# Mutating a minibinder against a Burkholderiales protein

The target was a carboxypeptidase regulatory-like domain-containing protein from Burkholderiales.

Target sequence: MKTRLVHGIQAAALGAALAAIVPAQAASLPQVRHSGAIEYLSGGIGHDEAAAIEAASAHWPVTMEFAVRDGKRADFAADVRVEVRDAKGRVALDTRSSGPFLLARLQPGSYSVRATLSDHTLQQALHVSSGKPSRVVFVWPAGTDERSG

Starting minibinder: EAARYLGRITPDGTLEFNGPDRPPERLTVTADVAALLDAPVVDFEVDGHRYRLERLREPENVRIWRIVRLA

Computed backbone of the complex, before any changes:
């Protein structure tokens, strides 16, 4: 007697063992932080962290880069106060960079960004569009971040 | 010419530092050097090179230095 019993609706308890292999670039990414509803991260000190941020930037709406002029080249800057205001003048983000890069998940819209290194503030407009990463670069004059003695 | 970098200490005790258009550098931090890194500015020599480290503000408890390789 050949009877195959194939009826069985199993409530499959989805105990998916998520074998998460974390890529080296993802493991080097700085921790995501929050300012209200806004996600951001900052860093880029060390080769692996900088490479991880560069890779991630293609998937973030906003990349900010901070530098100080050094002759014909630039040096990385950090500890930059970043204040982002929306079109109504409300503060969307107010933080300090932990390295030469800051990624922010801003909603689409028009913004004003003020970046302060030491006591020197630069300001730029920033426009965010859906699905289109934006990059803004702040470059201070040589010597802006040097100690006075 | 002096080379300028930003640096941080990784959990394994390595001082990593980089800059645009400069090869990344890594130094193992000994206990003697680690004791000196609490100062706002410190000079030290390792492997025949002199370094000046200036501790920057530590946003979110991430310790960051500006590093100048003097020689």
């Amino acid at each position: 007697m050949k009877t195959r019993l194939v009826h069985g609706i199993q409530a499959a308890a989805l105990g998916a063992a998520l074998a998460a292999i974390v890529p080296a670039q993802a493991a080097s990414l700085p921790q995501v932080r929050h300012s209200g509803a806004i996600e951001y991260l900052s860093g880029g000190i060390g080769h692996d962290e900088a490479a991880a941020i560069e890779a991630a930037s293609a998937h973030w709406p906003v990349t900010m880069e901070f530098a100080v002029r050094d002759g014909k080249r630039a040096d990385f800057a950090a500890d930059v106060r970043v204040e982002v205001r929306d079109a109504k003048g409300r503060v969307a983000l107010d933080t300090r960079s932990s390295g030469p890069f800051l990624l922010a998940r801003l909603q689409p819209g028009s913004y004003s960004v003020r970046a302060t290194l030491s006591d020197h503030t630069l300001q730029q407009a920033l426009h965010v569009s859906s699905g289109k990463p934006s990059r803004v670069v702040f470059v201070w004059p040589a010597g802006t971040d040097e100690r006075s003695g | 010419e002096a080379a300028r970098y930003l640096g941080r200490i990784t959990p394994d005790g390595t001082l990593e530092f980089n800059g645009p258009d400069r090869p990344p550098e890594r130094l193992t931090v000994t206990a003697d050097v680690a004791a000196l890194l609490d100062a706002p500015v410190v000079d030290f020599e390792v492997d025949g090179h002199r370094y000046r480290l200036e501790r920057l503000r530590e946003p979110e408890n991430v310790r960051i230095w500006r590093i100048v390789r003097l020689a």

All structures here were computed, as was every verdict on whether a mutation helped binding, hurt it or left it alone; nothing was measured.

## Round 1: E54Q and R66A

The first mutations removed two charges from the binder, Glu54 in strand 5 and Arg66 in strand 6. The starting design had no reliable pose, so neither had known partners. Predicted affinity was lower, and the starting design was kept. The variant could not be placed reliably either, leaving no contacts to explain the loss.

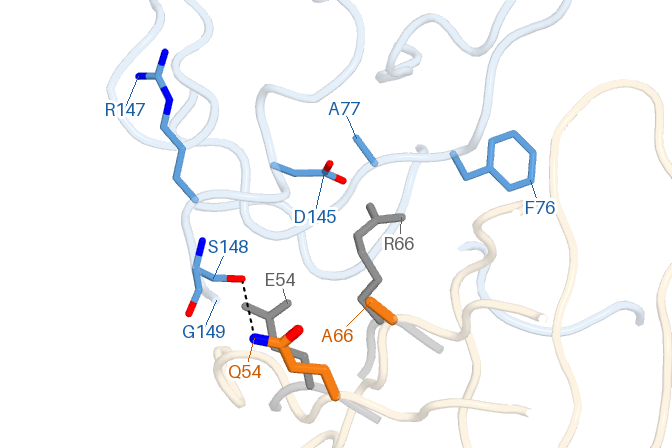
E54Q and R66A near target Phe76, Asp145 and Arg147, with old side chains gray, new ones orange and target residues blue. Each close-up shows one of several predicted models, with close polar atoms joined by dashes; the description keeps to bonds found in a majority of the models.

## Round 2: I64V

This mutation trimmed one carbon from the binder's loop residue Ile64, whose contacts were likewise unknown. The prediction was essentially unchanged. The binding mode stayed uncertain, and the starting sequence remained the best design so far.

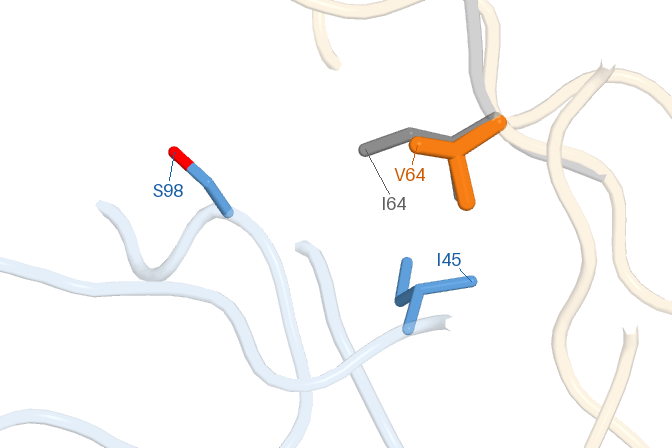
I64V near target Ile45 and Ser98, with the old binder overlaid on the new pose.

## Round 3: R4S and E54W

Binder Arg4, in strand 1, became a small serine, and Glu54 a bulky tryptophan. Neither had an established contact. The pair came out about level in the prediction and was dropped. With the pose still unresolved, this said little about either position.

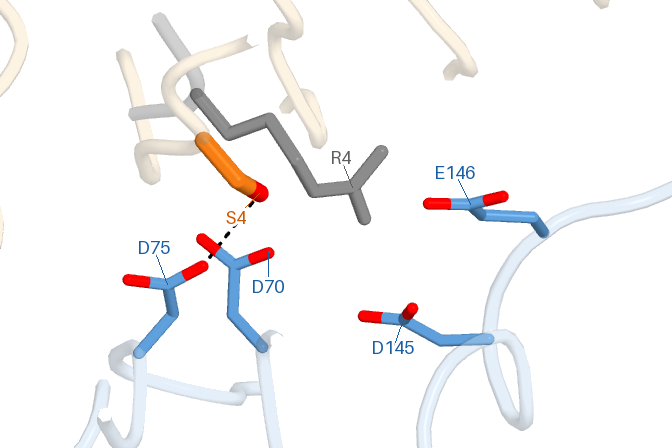
R4S near target Asp70, Asp75, Asp145 and Glu146.

## Round 4: P59H

Histidine replaced Pro59, a binder loop residue with no known partner. Predicted affinity was higher, and this became the best design so far.

The binder now had a credible pose, in which His59 hydrogen-bonded to target Thr95 and to the backbone of target Arg96, and also lay against that arginine. Proline has no polar side-chain atoms, so the imidazole probably supplied an attachment point the loop had lacked.

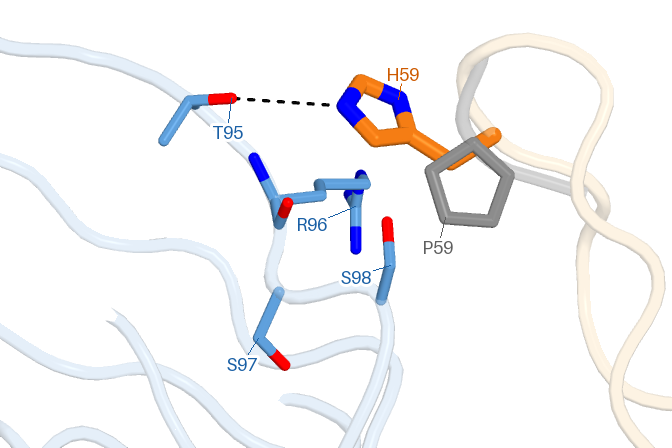
P59H with target Thr95, Arg96, Ser97 and Ser98.

## Round 5: R8I

Binder Arg8, in strand 1, was changed to isoleucine. The arginine had formed a salt bridge with target Glu49 and a hydrogen bond to the backbone of target Ile45, while resting against both. The result was a large predicted loss, and Arg8 stayed.

The variant had no dependable pose. An isoleucine side chain can make neither polar interaction, which suggested that hydrophobic contact alone was not enough here.

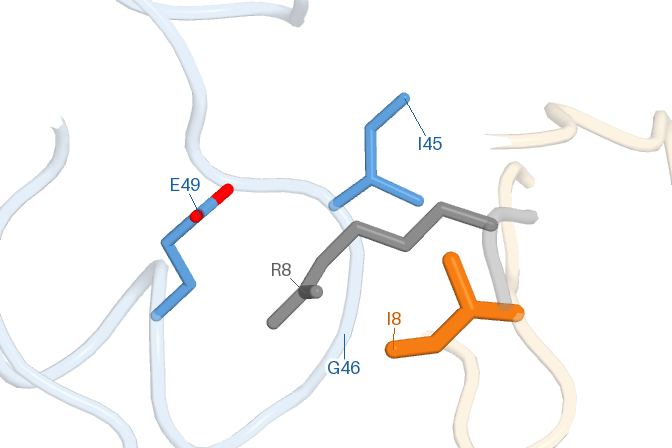
R8I with target Ile45, Gly46 and Glu49.

## Round 6: P40F

Phenylalanine went in at Pro40, a binder loop residue that made no consistent contact with the target. The variant came out far behind in the prediction and was discarded.

It could no longer be docked convincingly. Contacts did not explain this, though the proline may have helped hold the binder's own shape.

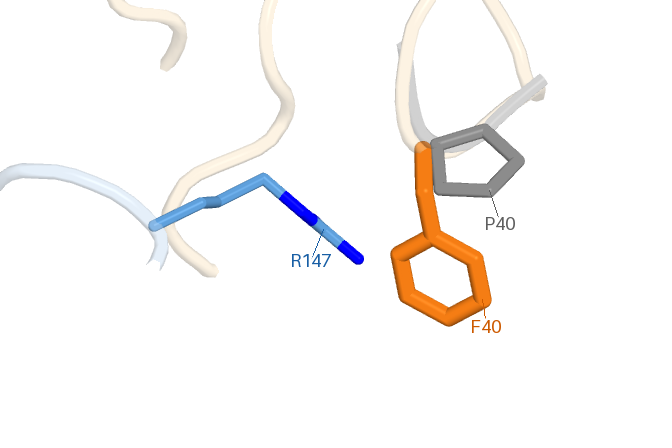
P40F near target Arg147, with the variant overlaid on the earlier pose.

## Round 7: P20L

The binder's loop residue Pro20, which sat against target Ala74, Asp75 and Phe76, became leucine. Predicted affinity hardly moved, and the mutation was not kept.

Leu20 covered the same three residues and added a backbone hydrogen bond to target Arg73. The pose shifted, bringing binder Leu6 onto target Pro100 and binder Arg26 onto target Leu14. However, binder Arg22 lost its salt bridges to target Asp70 and Asp75, and binder His59 lost its bond to the target's Arg96 backbone. These changes may have cancelled out.

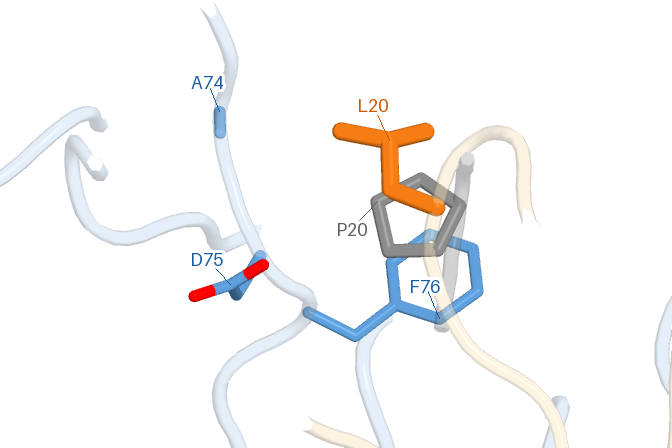
P20L with target Ala74, Asp75 and Phe76.

## Round 8: R4V

Valine replaced binder Arg4, which had been salt-bridged to target Asp70 and Glu146 and in contact with target Asp75. This gave a predicted loss, so the arginine was retained.

Val4 still touched Asp75, but both bridges were gone, the likeliest cost in such an acidic pocket. The binder also moved: its Leu6 and His59 gained contacts with target Pro100 and Ser98, while its Asn18 left target Ile45 and its Arg66 lost a hydrogen bond to the target's Asp145 backbone.

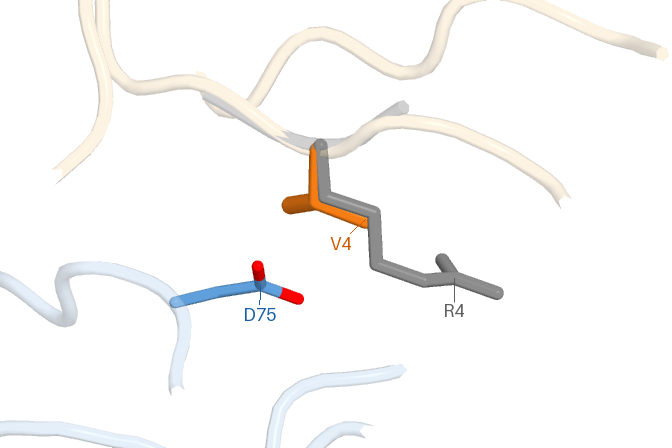
R4V beside target Asp75, with the old binder overlaid on the new pose.

## Round 9: L56R

Binder Leu56, in strand 5, had only grazed target Ala78 before being changed to arginine. Predicted affinity was lower, and the leucine stayed.

No trustworthy pose emerged. So faint a contact hardly accounted for the loss; perhaps a long, charged side chain fitted poorly at this spot.

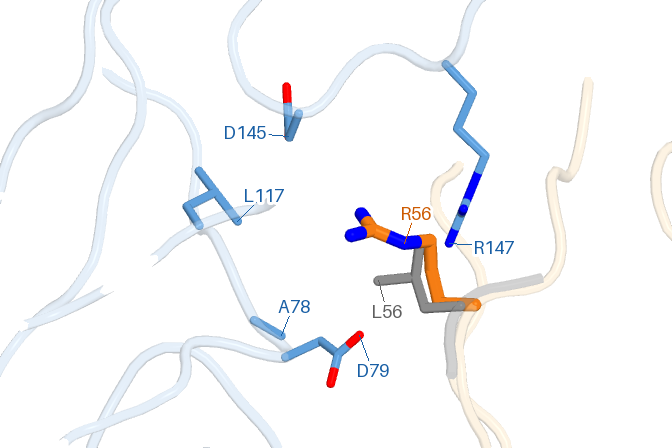
L56R near target Ala78, Asp79, Leu117, Asp145 and Arg147.

## Round 10: R8Q

This time glutamine replaced binder Arg8, the partner of target Glu49 and the Ile45 backbone. The variant fell far behind the best design so far in the prediction and was set aside.

Again the pose became uncertain. Glutamine can donate hydrogen bonds but is shorter and neutral. Taken with isoleucine, it suggested that the site depended on arginine's charge, its reach, or both.

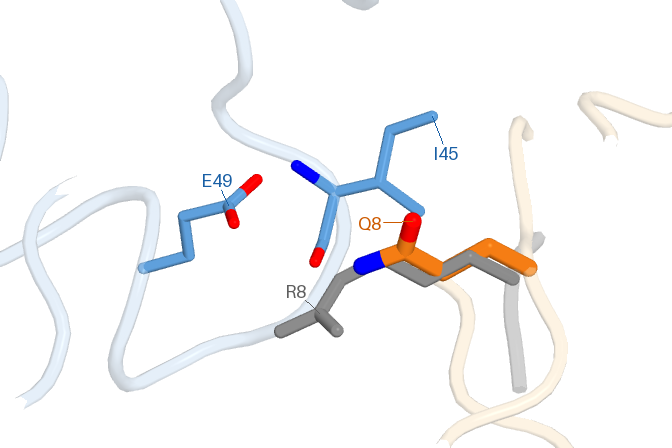
R8Q near target Ile45 and Glu49, with the variant overlaid on the earlier pose.

## Round 11: P20R

Arginine was tried in place of binder Pro20, on the patch formed by target Ala74, Asp75 and Phe76. Predicted affinity was much higher, making this the best design so far.

Arg20 kept that packing, made a backbone hydrogen bond to target Arg73 and reached target Glu65 with a salt bridge. As the pose shifted, binder Arg4 gained a bridge to target Asp75 and binder Leu6 met target Pro100. Binder Arg22 lost both aspartate bridges, and binder Val41 eased off target Arg147. Leucine had produced the same backbone bond and several of the same rearrangements with no predicted benefit, so the Glu65 bridge was the most plausible cause.

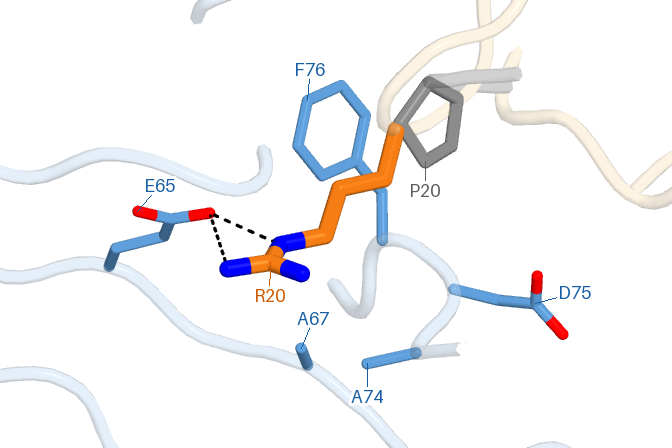
P20R with target Glu65, Ala67, Ala74, Asp75 and Phe76.

## Round 12: R20N

Binder Arg20, which stretched over target Ala74, Asp75 and Phe76 to Glu65, was shortened to asparagine. The variant came out behind in the prediction, and Arg20 was kept.

Asn20 hydrogen-bonded to the target's Ala74 backbone and packed only against Phe76. Both the Glu65 bridge and the backbone bond to target Arg73 disappeared. A short, neutral side chain apparently could not make up for them.

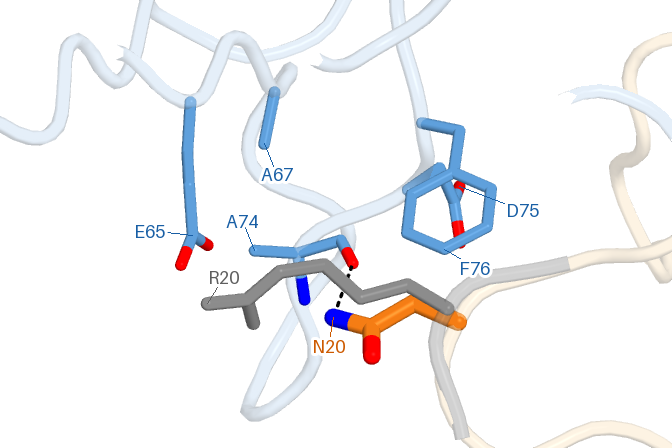
R20N with target Glu65, Ala67, Ala74, Asp75 and Phe76.

## Round 13: R20K and R26S

Lysine replaced binder Arg20, the partner of target Glu65, and serine replaced binder Arg26, a strand 3 residue that just brushed target His47. Together they brought no real predicted gain or loss, and neither was carried forward.

Lys20 reproduced the arginine's salt bridge, backbone bond and packing. Ser26 made no lasting contact, and binder Arg57 lost its bridge to target Asp79. Although lysine was not tested alone, the result fitted a preference for a long, positive side chain at position 20.

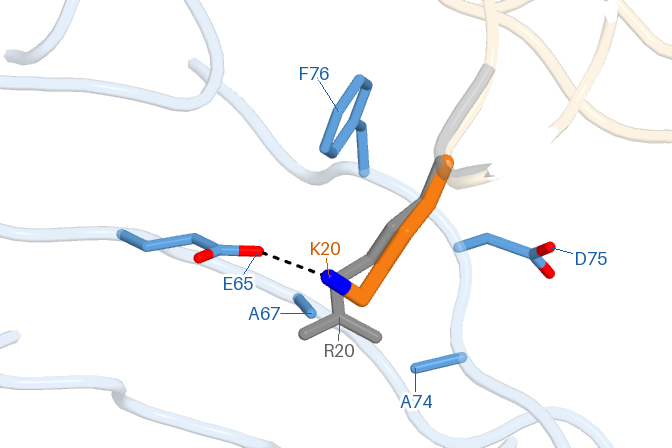
R20K with target Glu65, Ala67, Ala74, Asp75 and Phe76.

## Round 14: R22Y

The binder's loop residue Arg22, which lay close to the like charge of target Arg73, was changed to tyrosine. Predicted affinity dropped sharply, so Arg22 remained.

The variant had no reliable pose, and the old contact did not explain why, since removing a repulsion would ordinarily help. Arg22 had bridged target Asp70 and Asp75 in an earlier pose, so its charge may still have suited the wider neighborhood.

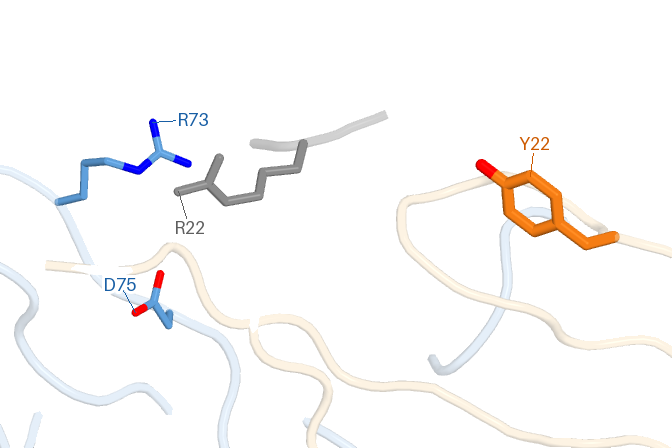
R22Y near target Arg73 and Asp75, with the variant overlaid on the earlier pose.

## Round 15: G19I and V41D

Binder Gly19, in a loop, became isoleucine, and binder Val41, in strand 4, became aspartate. They had made only glancing contact with target Phe76 and Arg147, respectively. A large predicted loss followed, and both mutations were dropped.

The binding mode became unclear. Isoleucine might have strained the loop leading to Arg20, or aspartate might have destabilized the strand, but the two effects could not be separated.

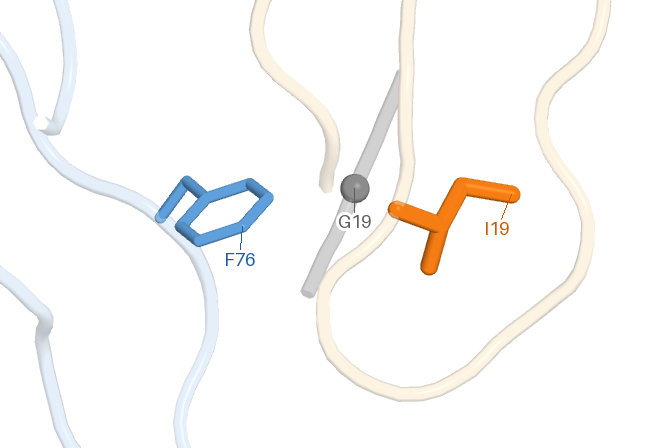
G19I near target Phe76.

## Round 16: R66F

Phenylalanine replaced binder Arg66, which had engaged target Asp145 through a salt bridge, a hydrogen bond to its backbone and side-chain packing. Predicted affinity was lower, and the arginine was retained.

Phe66 scarcely reached Asp145. An aromatic ring offers neither charge nor a hydrogen-bond donor, which probably made it a poor match for this acidic loop. Round 1, which also removed Arg66, pointed the same way but included a second mutation.

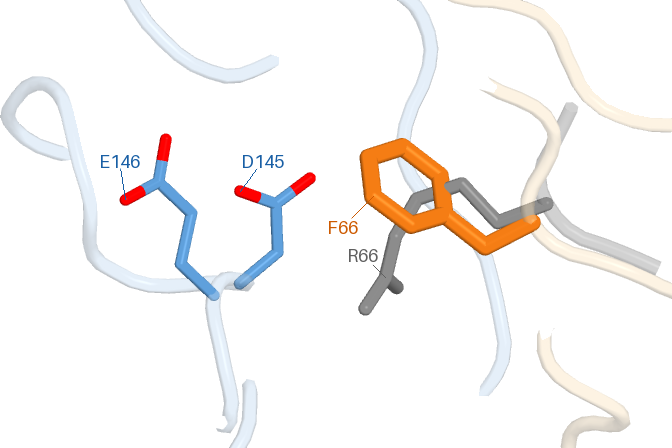
R66F with target Asp145 and Glu146.

## Round 17: E54L and E60D

Binder Glu54 became leucine, and the loop residue Glu60 became aspartate. The glutamates had packed against and salt-bridged target Arg147 and Arg33, respectively. This pair came out ahead in the prediction and became the best design so far.

Leu54 only skimmed target Glu146 and Arg147, while Asp60 kept the Arg33 bridge without the packing. Binder Arg22 regained its bridges to target Asp70 and Asp75. Binder Arg4 picked up contact with target Glu146 but lost its Asp75 bridge, and binder Arg66 lost its packing and backbone hydrogen bond with target Asp145. Removing a negative charge near the target's acidic loop may have helped, but neither mutation could be credited alone.

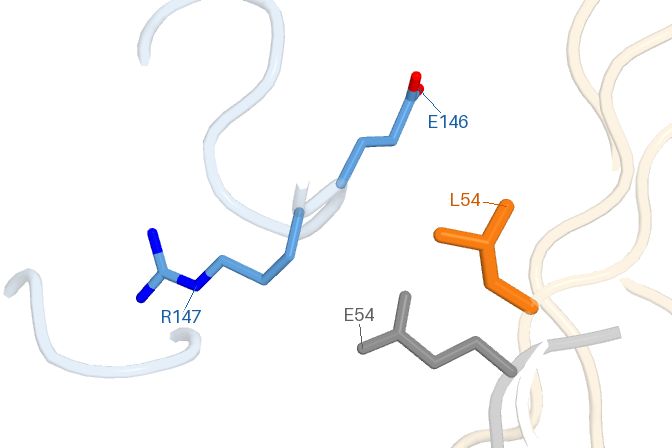
E54L with target Glu146 and Arg147.

## Round 18: R4L and L6F

Two residues in the binder's strand 1 changed, Arg4 to leucine and Leu6 to phenylalanine. Arg4 had bridged target Asp70 and Glu146, and Leu6 had nestled among target Ile45, Phe76, Ala77, Ala78 and Pro100. Predicted affinity was far lower, and neither mutation was kept.

No convincing pose remained. Losing Arg4 had already been costly in round 8, and the larger ring may also have crowded the hydrophobic patch, though its share was unknown.

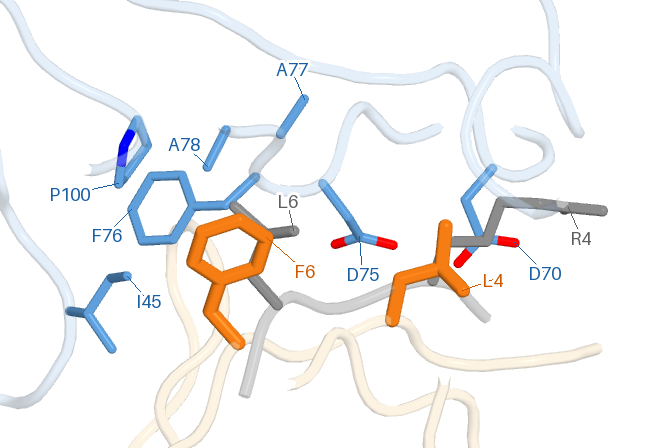
L6F and R4L with target Ile45, Asp70, Asp75, Phe76, Ala77, Ala78 and Pro100.

## What the predictions favored

The best design overall came from round 17 and carried P20R, E54L, P59H and E60D. It had a well-defined modelled interface and much higher predicted affinity than the start.

Final sequence: EAARYLGRITPDGTLEFNGRDRPPERLTVTADVAALLDAPVVDFEVDGHRYRLLRLREHDNVRIWRIVRLA

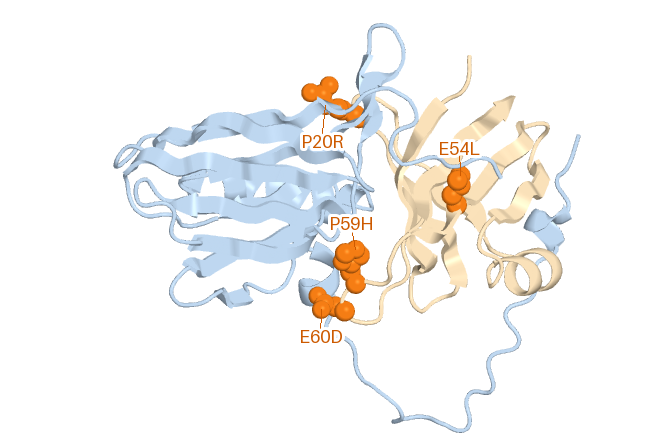
The final complex, with the target pale blue, the binder pale orange and side chains that differ from the start as orange spheres.

Above all, the predictions favored long, positive side chains facing the target's acidic residues. Binder Arg4 paired with target Asp70 and Glu146, Arg8 with Glu49, Arg22 with Asp70 and Asp75, and Arg66 with Asp145. Position 20 did best with a side chain that could lie across target Ala74 to Phe76 and reach Glu65, as arginine and apparently lysine could.

Binder Leu6 covered the hydrophobic patch around target Ile45, Phe76 and Pro100, and binder Asn18 hydrogen-bonded to the target backbone at Gly44 and Gly46, though neither was tested alone. At position 59, histidine was favored over proline, and it ended up hydrogen-bonded to target Asp79 and the Ser97 backbone. Beside it, binder Arg57 and Asp60 paired with target Asp79 and Arg33.

The main thing to avoid, by these predictions, was a neutral replacement for the binder's arginine at 4, 8, 20, 22 or 66. Sparse contact was no guarantee of safety either, since P40F, L56R and the G19I/V41D pair all lowered predicted affinity from positions that hardly met the target.